Antibody design against a Dinghuibacter protein

The target is a T9SS type A sorting domain-containing protein from Dinghuibacter, possibly a single domain of it.

Target sequence (residues named without a prefix): MAPHRLYAQTSPLPNPDESEKVVKVYPVPAVTFVNFEFQKDYDKSNSLVIYNFIGKKVYETVSMPAKLTLNVSDYYRGLYIYQVRNKTGEIIDSGKFLVTK

Starting antibody Fv (heavy chain H:, light chain L:, each numbered sequentially): VH: QVQLQQPGAELVKPGASVKLSCKASGYTFTDYWMHWVKQRPGHGLEWIGEINPNTGTKNYNEKIQKKATLTADKSSSTAFMQLSSLTSEDSAVYYCARLGLNPALDVWGAGTTVTVSS VL: DILLTQSPAILSVSPGERVSFSCRASQSEYGYLHWYQQRTNGSPRLLIKYDSILNSGIPSRFSGSGSGTDFTLSINSVESEDIANYYCQQISVNFATFGSGTKLEIK

Computed backbone of the complex, before any changes:
């Protein structure tokens, strides 16, 4: 982003549509693997849970690394929900990713 | 009991804006995406967009003229959709719907009927 | 950029008959295809998720099938309470789309 023309005179204004994404998830769609990579605020006590198309947890860890690479070659195709939580159980990031074959 | 509460009706003048509410109860509001759907009288369902109430991430239907701005208030467990520059073509029922973790729209509001009277 | 085409627009059947609703995607489906029922003056309700999974509380006379671009919702013995509009839907990472709908009428 190069917003300095709008903000050179005053404090930066918040972008009303800007997300609070902490984790980058790629590639989209995923075929063989998907990466969960912290962009900021990494804490080793963060957990990740992934739900499949019937709402079943298909992955869970209580101490995710700063970059987690998951092999999804055996996952059914479709949309998955992921949730990243801090140690007190509060969601700090969540989203969707797509597995294709 | 999981519920999404929407006001029943809104009457607005052409050119005005309206802010529609969708109050969630019976579940953790910030754990689930919220979707918004338009239905004109005698027509099918049209997807407007979605918001992640935790992160504020928004996605909108790029195939239609943007009329909506989606927001969410975590403290009141309420999702909002503001519709701007209203015309008669915006007269419709507007539903909110929760995206379940089995990711389908598994809980729907009763809808708000917006009537734009010119 | 996915278009969901439902046919026919209206189905008219007698009670107890089997009925099938067709939904065709313009491309191979990469997200979930779901089916919703909407009775007159009611909100939509989820019937079938991920092509064929019956949602909790939905009668077993409903079923879903299909693959690729062709999907079917079936009612094996239509009851009067099934008078409604039926919509297919696909949800993906950053978009969703609905089919045009099929109205079920009972003769």
């Amino acid at each position: 982003m190069a917003p300095h023309r709008l903000y050179a005179q005053t404090s930066p204004l918040p972008n009303p549509d800007e997300s609070e994404k902490v984790v980058k998830v790629y590639p989209v769609p995923a075929v063989t693997f998907v990466n969960f990579e912290f962009q900021k605020d990494y804490d080793k006590s963060n957990s990740l849970v992934i739900y499949n198309f019937i709402g079943k947890k298909v992955y869970e860890t209580v101490s995710m690394p700063a970059k987690l690479t998951l092999n999804v070659s055996d996952y059914y195709r479709g949309l998955y929900i992921y949730q990243v939580r801090n140690k007190t159980g509060e969601i700090i990031d969540s989203g969707k990713f797509l597995v294709t074959k | 009991q999981v519920q999404l509460q929407q006001p029943g009706a809104e009457l607005v003048k052409p050119g005005a804006s309206v802010k529609l509410s969708c109050k969630a109860s019976g579940y953790t509001f910030t754990d689930y995406w919220m979707h918004w759907v338009k239905q004109r009288p005698g027509h099918g369902l049209e997807w407007i967009g979605e918001i992640n109430p935790n992160t504020g991430t928004k996605n909108y239907n790029e195939k239609i003229q943007k009329k909506a701005t989606l927001t969410a208030d975590k403290s009141s467990s309420t999702a909002f959709m503001q519709l701007s520059s209203l015309t008669s073509e915006d007269s419709a029922v507007y539903y909110c719907a929760r995206l379940g973790l089995n990711p389908a729209l598994d809980v729907w509001g009763a809808g708000t009927t917006v009537t734009v009277s010119s | 950029d996915i278009l969901l085409t439902q046919s026919p627009a209206i189905l008219s059947v007698s009670p107890g008959e089997r009925v099938s609703f067709s939904c065709r995607a313009s491309q191979s489906e990469y997200g979930y295809l779901h089916w919703y029922q909407q009775r007159t003056n009611g909100s939509p309700r989820l019937l079938i998720k991920y092509d064929s999974i019956l949602n909790s509380g939905i009668p077993s006379r409903f079923s879903g099938s299909g693959s690729g671009t062709d999907f079917t919702l079936s009612i094996n013995s239509v009851e009067s309470e099934d008078i409604a509009n039926y919509y297919c839907q696909q949800i993906s990472v950053n978009f969703a789309t609905f089919g045009s709908g099929t109205k079920l009428e009972i003769k």

Every structure and binding outcome here is a computed prediction, not a measurement.

What does L:Y50R do in CDR-L2, where L:Tyr50 rests against the target's Phe53? The calculation strongly disfavors it and cannot place the antibody reliably. A flexible, charged chain is probably a poor substitute for a ring beside this nonpolar residue.

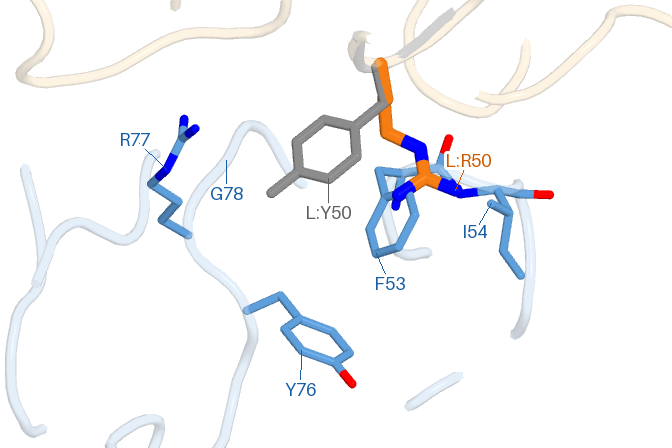
L:Y50R, overlaid on the earlier pose near Phe53 and Arg77, with the old side chain gray, the new one orange and target residues blue. Only one of the repeated predictions is pictured each time, with dashes for its possible hydrogen bonds; the description keeps to bonds found in a majority of the models.

How does H:N102T + L:D51E fare, when H:Asn102 in CDR-H3 touches Ile54 and L:Asp51 has no steady partner? The calculation is essentially indifferent, so the starting design remains the baseline. H:Thr102 keeps the Ile54 contact and L:Glu51 forms a salt bridge with Arg77, yet together they bring no net gain.

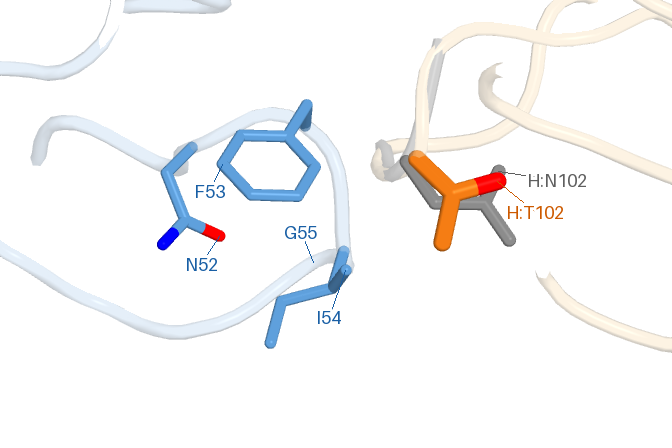
H:N102T beside Phe53 and Ile54.

Can L:Y50I stand in for the tyrosine against Phe53? This replacement is disfavored. L:Ile50 reaches both Phe53 and Ile54, but L:Ile53 loses Phe53, H:Pro103 loses Ile81 and H:Trp33 loses Lys96. A branched side chain seems to support the surrounding interface less well than the flat ring.

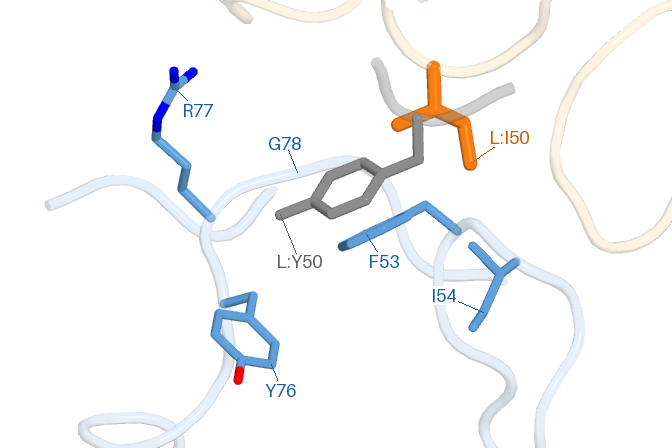
L:Y50I near Phe53 and Ile54.

What happens with H:N102V, at the asparagine lying against Ile54? The calculation favors it, and it becomes the baseline. H:Val102 meets Phe53 as well as Ile54, and H:Leu99 settles against Lys96. A fully nonpolar side chain likely suits this hydrophobic patch, outweighing losses that include the H:Asp31 salt bridge to Arg85 and the H:Asn52 hydrogen bond to Ser94.

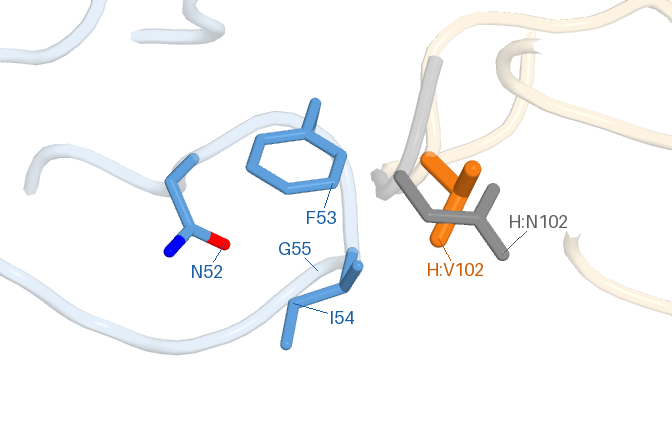
H:N102V with Phe53 and Ile54.

How does H:T55F behave in CDR-H2, where the threonine lies against Glu20 and Asp93? It is heavily disfavored, and no dependable binding arrangement emerges. The ring may be too bulky for this spot between acidic residues.

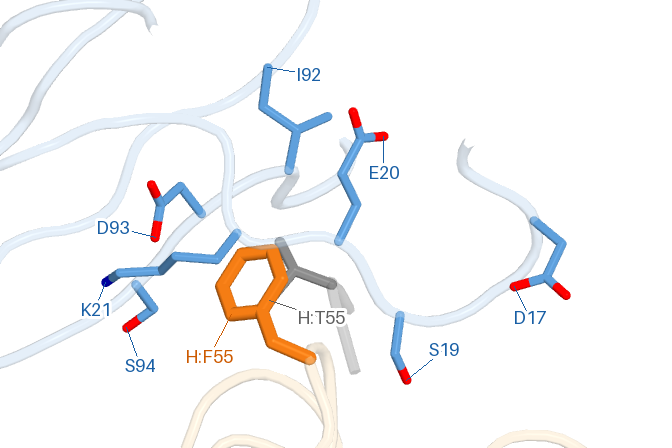
H:T55F near Glu20 and Asp93.

Does L:I91V matter in CDR-L3, given that L:Ile91 only grazes Leu79? The calculation disfavors the shorter side chain. Valine grazes Leu79 too, so the contacts do not explain the result.

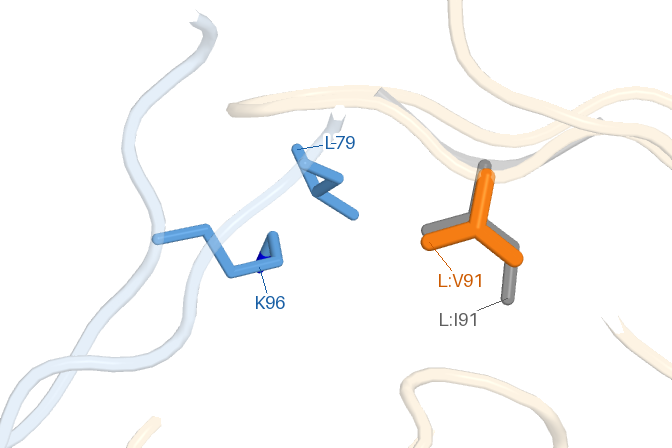
L:I91V near Leu79 and Lys96, with the old binder overlaid on the new pose.

What follows from H:E50M + H:L99W, where H:Glu50 forms a salt bridge with Lys96 and H:Leu99 leans on the same lysine? The pair is strongly disfavored, leaving the antibody's placement uncertain. Removing the lysine's charge partner or crowding it with tryptophan could each be responsible.

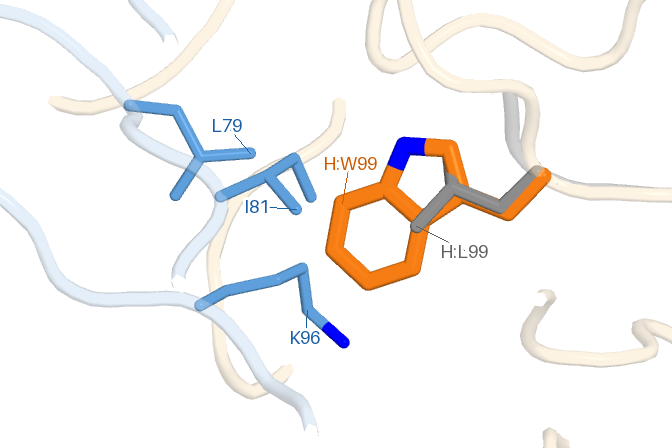
H:L99W, overlaid on the earlier pose near Leu79, Ile81 and Lys96.

What about H:T55S, which removes a methyl group from the residue touching Glu20 and Asp93? The calculation disfavors it by a wide margin. Serine scarcely reaches either residue, and H:Leu99 loses Lys96. Although the Arg85 salt bridge and Ser94 hydrogen bond return, position 55 apparently needs more substance than serine offers.

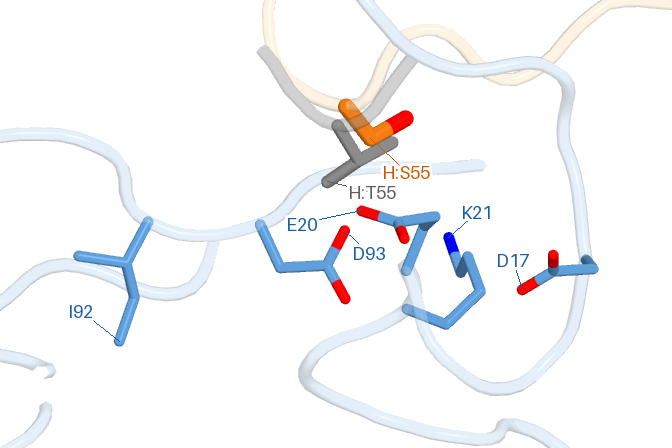
H:T55S beside Glu20 and Asp93.

How does H:T57S + L:Y32V turn out, with H:Thr57 brushing Glu18 and Lys21, and L:Tyr32 in CDR-L1 brushing Phe53 and Arg77? Favored by the calculation, the pair enters the baseline. H:Ser57 makes only faint contacts and L:Val32 no steady ones, but the antibody shifts: H:Trp33 hydrogen-bonds to Ser94, while L:Ile91 and L:Val93 press against Lys96. Smaller side chains may permit better seating, though neither replacement can be credited alone.

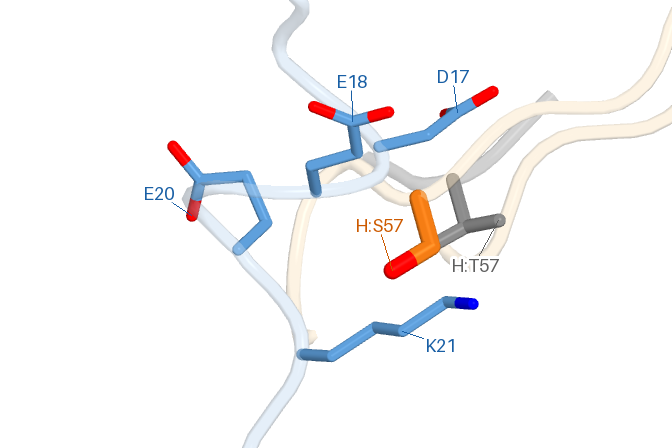
H:T57S near Asp17, Glu18, Glu20 and Lys21.

What comes of H:T55I + L:Y50P, when H:Thr55 touches Glu20 and Asp93, and L:Tyr50 now both contacts Phe53 and hydrogen-bonds to the Arg77 backbone? The combination is sharply disfavored. In a shifted pose, H:Ile55 keeps only Asp93, L:Pro50 keeps only Phe53, and H:Asn52 loses a hydrogen bond to Asp93. Either replacement could be at fault.

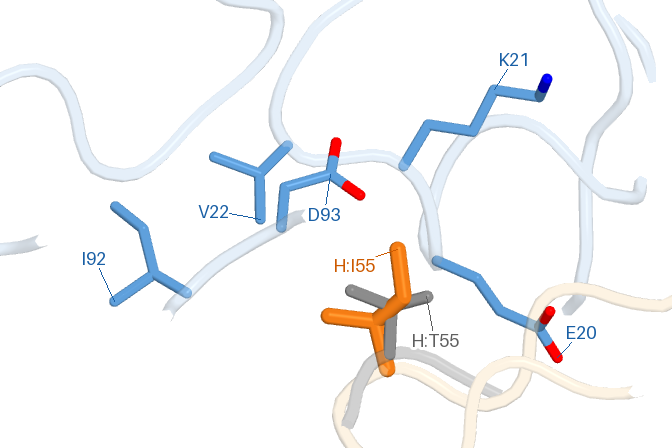
H:T55I near Glu20, Val22 and Asp93.

What is the effect of L:V93P in CDR-L3, where valine contacts Val28, Lys96, Phe97 and Leu98 and its backbone hydrogen-bonds to Lys96? The calculation strongly disfavors it. Proline retains all these interactions and adds Leu79, so the contacts offer no explanation. The pose does move, perhaps because the ring constrains the loop.

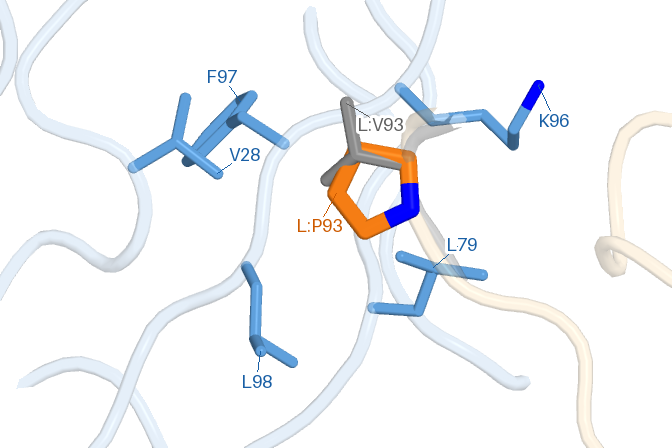
L:V93P among Val28, Leu79, Lys96, Phe97 and Leu98.

How does H:T55V + L:Y50W compare with threonine against Glu20 and Asp93, and tyrosine against Phe53 and the Arg77 backbone? This trial is disfavored. H:Val55 gives up Glu20, while L:Trp50 covers Phe53 and Gly78 but lacks the hydrogen bond. The antibody shifts and L:Ile91 leaves Lys96. These losses plausibly contribute, but the two replacements cannot be separated.

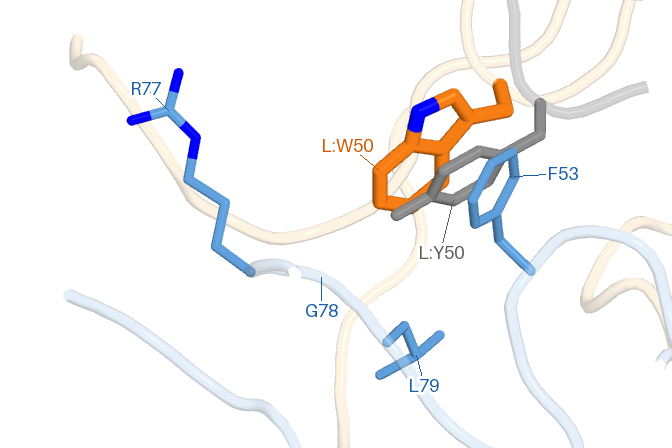
L:Y50W with Phe53, Arg77 and Gly78.

What does H:T55N make of the threonine's place beside Glu20 and Asp93? The calculation disfavors it. Asparagine touches Glu20 and Lys21 and hydrogen-bonds to Asp93 and the Ser94 backbone. As the pose adjusts, however, H:Trp33 loses its Ser94 hydrogen bonds and its Gly95 contact. The new bonds seem not to repay that disruption.

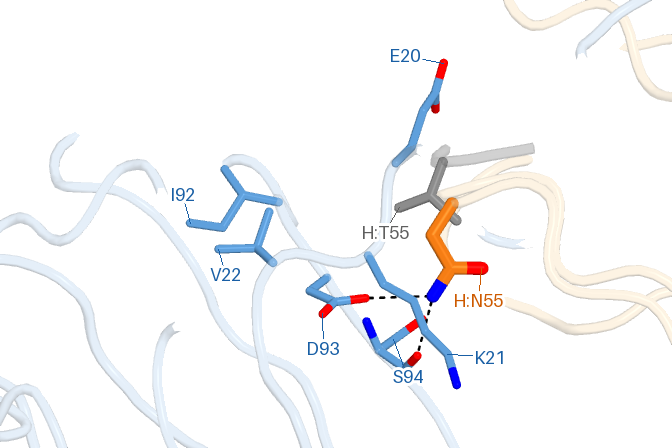
H:T55N near Glu20, Lys21, Asp93 and Ser94.

What changes with H:S57R, at a serine that just skims Asp17, Glu20 and Lys21? Arginine is disfavored. It lies along Lys21 and forms a salt bridge with Asp93, but the antibody moves, breaking hydrogen bonds from H:Trp33 to Ser94 and H:Asn52 to Asp93, and parting L:Ile91 from Lys96. Accommodating the long side chain probably costs more than the charge pair supplies.

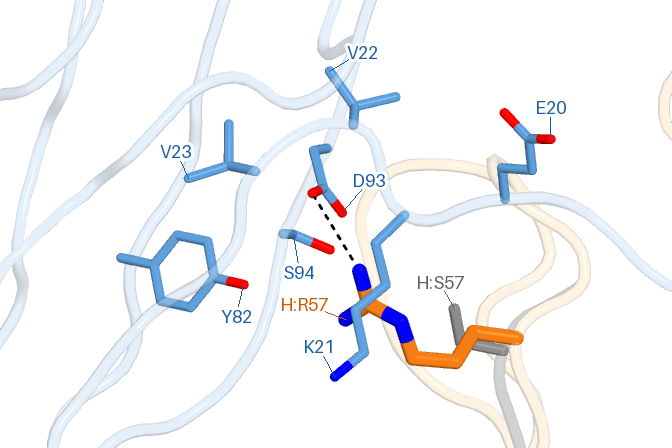
H:S57R near Glu20, Lys21 and Asp93.

How does H:T55P fare in place of the threonine touching Glu20 and Asp93? It is favored by the calculation and joins the baseline. Proline keeps both contacts and adds Val22. With a shift in pose, H:Asp31 regains its Arg85 salt bridge and backbone hydrogen bond to Gln83, and H:Trp33 rests on Ser94, though contacts with Ile91 and Ile92 are lost. The compact ring likely fills the site and may steady the loop.

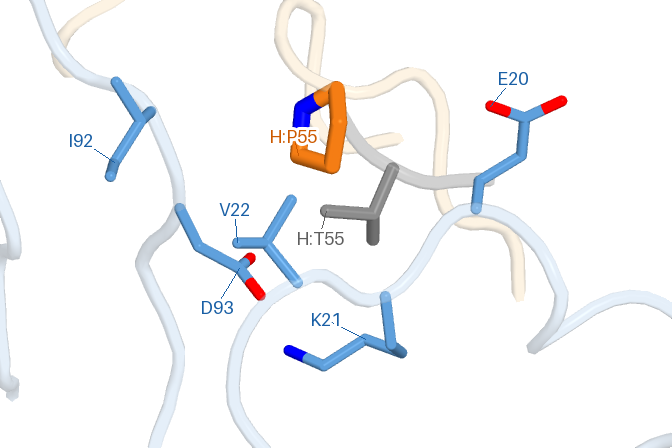
H:T55P with Glu20, Val22 and Asp93.

What does H:G56K + L:Y30R do, where H:Gly56 brushes Glu20 and L:Tyr30 brushes Leu98? The calculation has no real preference, and the baseline stands. H:Lys56 finds no steady partner and L:Arg30 only skims Leu98, which L:Val93 now contacts. Both positions appear peripheral.

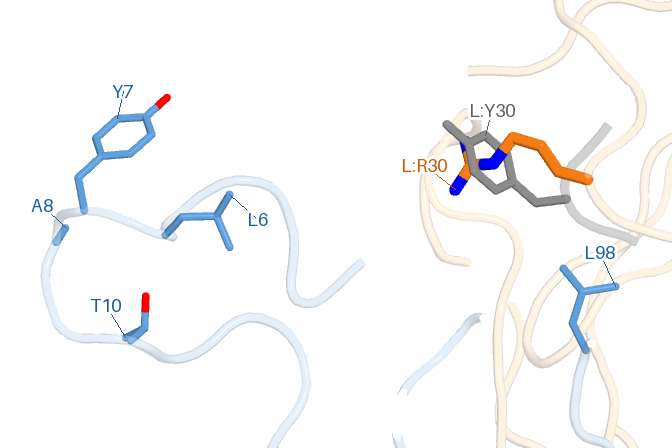
L:Y30R near Tyr7, Thr10 and Leu98.

The best design overall carries H:T55P + H:T57S + H:N102V + L:Y32V. The calculation favors it strongly over the start and models its interface with confidence.

Final sequence: VH: QVQLQQPGAELVKPGASVKLSCKASGYTFTDYWMHWVKQRPGHGLEWIGEINPNPGSKNYNEKIQKKATLTADKSSSTAFMQLSSLTSEDSAVYYCARLGLVPALDVWGAGTTVTVSS VL: DILLTQSPAILSVSPGERVSFSCRASQSEYGVLHWYQQRTNGSPRLLIKYDSILNSGIPSRFSGSGSGTDFTLSINSVESEDIANYYCQQISVNFATFGSGTKLEIK

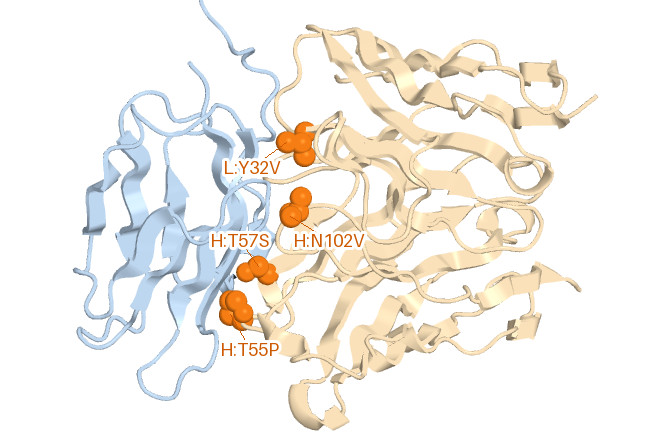
The final complex, with the target pale blue, the binder pale orange and the changed side chains as orange spheres.

What does this target want from a binder? The predictions favor nonpolar cover over Phe53, Ile54, Leu79 and Ile81, supplied by H:Val102, H:Pro103 and their light-chain neighbors. Tyrosine is preferred at L:50, where it combines ring contact with a hydrogen bond to the target's backbone, at Leu79 in the final model.

Around Lys96, the favored design keeps the negative charge of H:Glu50 and the aliphatic side chains of H:Leu99, L:Ile91 and L:Val93. Along the same strand, H:Trp33 and H:Asn52 hydrogen-bond to Ser94, while nearby H:Asp31 pairs with Arg85. Compact proline suits H:55, against Glu20, Val22 and Asp93, and small residues at H:57 and L:32 are favored as a pair.

The predictions argue against arginine or isoleucine at L:50, phenylalanine, serine or asparagine at H:55, arginine at H:57, valine at L:91 and proline at L:93. They also caution against judging a replacement by a new salt bridge or hydrogen bond alone, since it may displace the contacts that already hold the interface.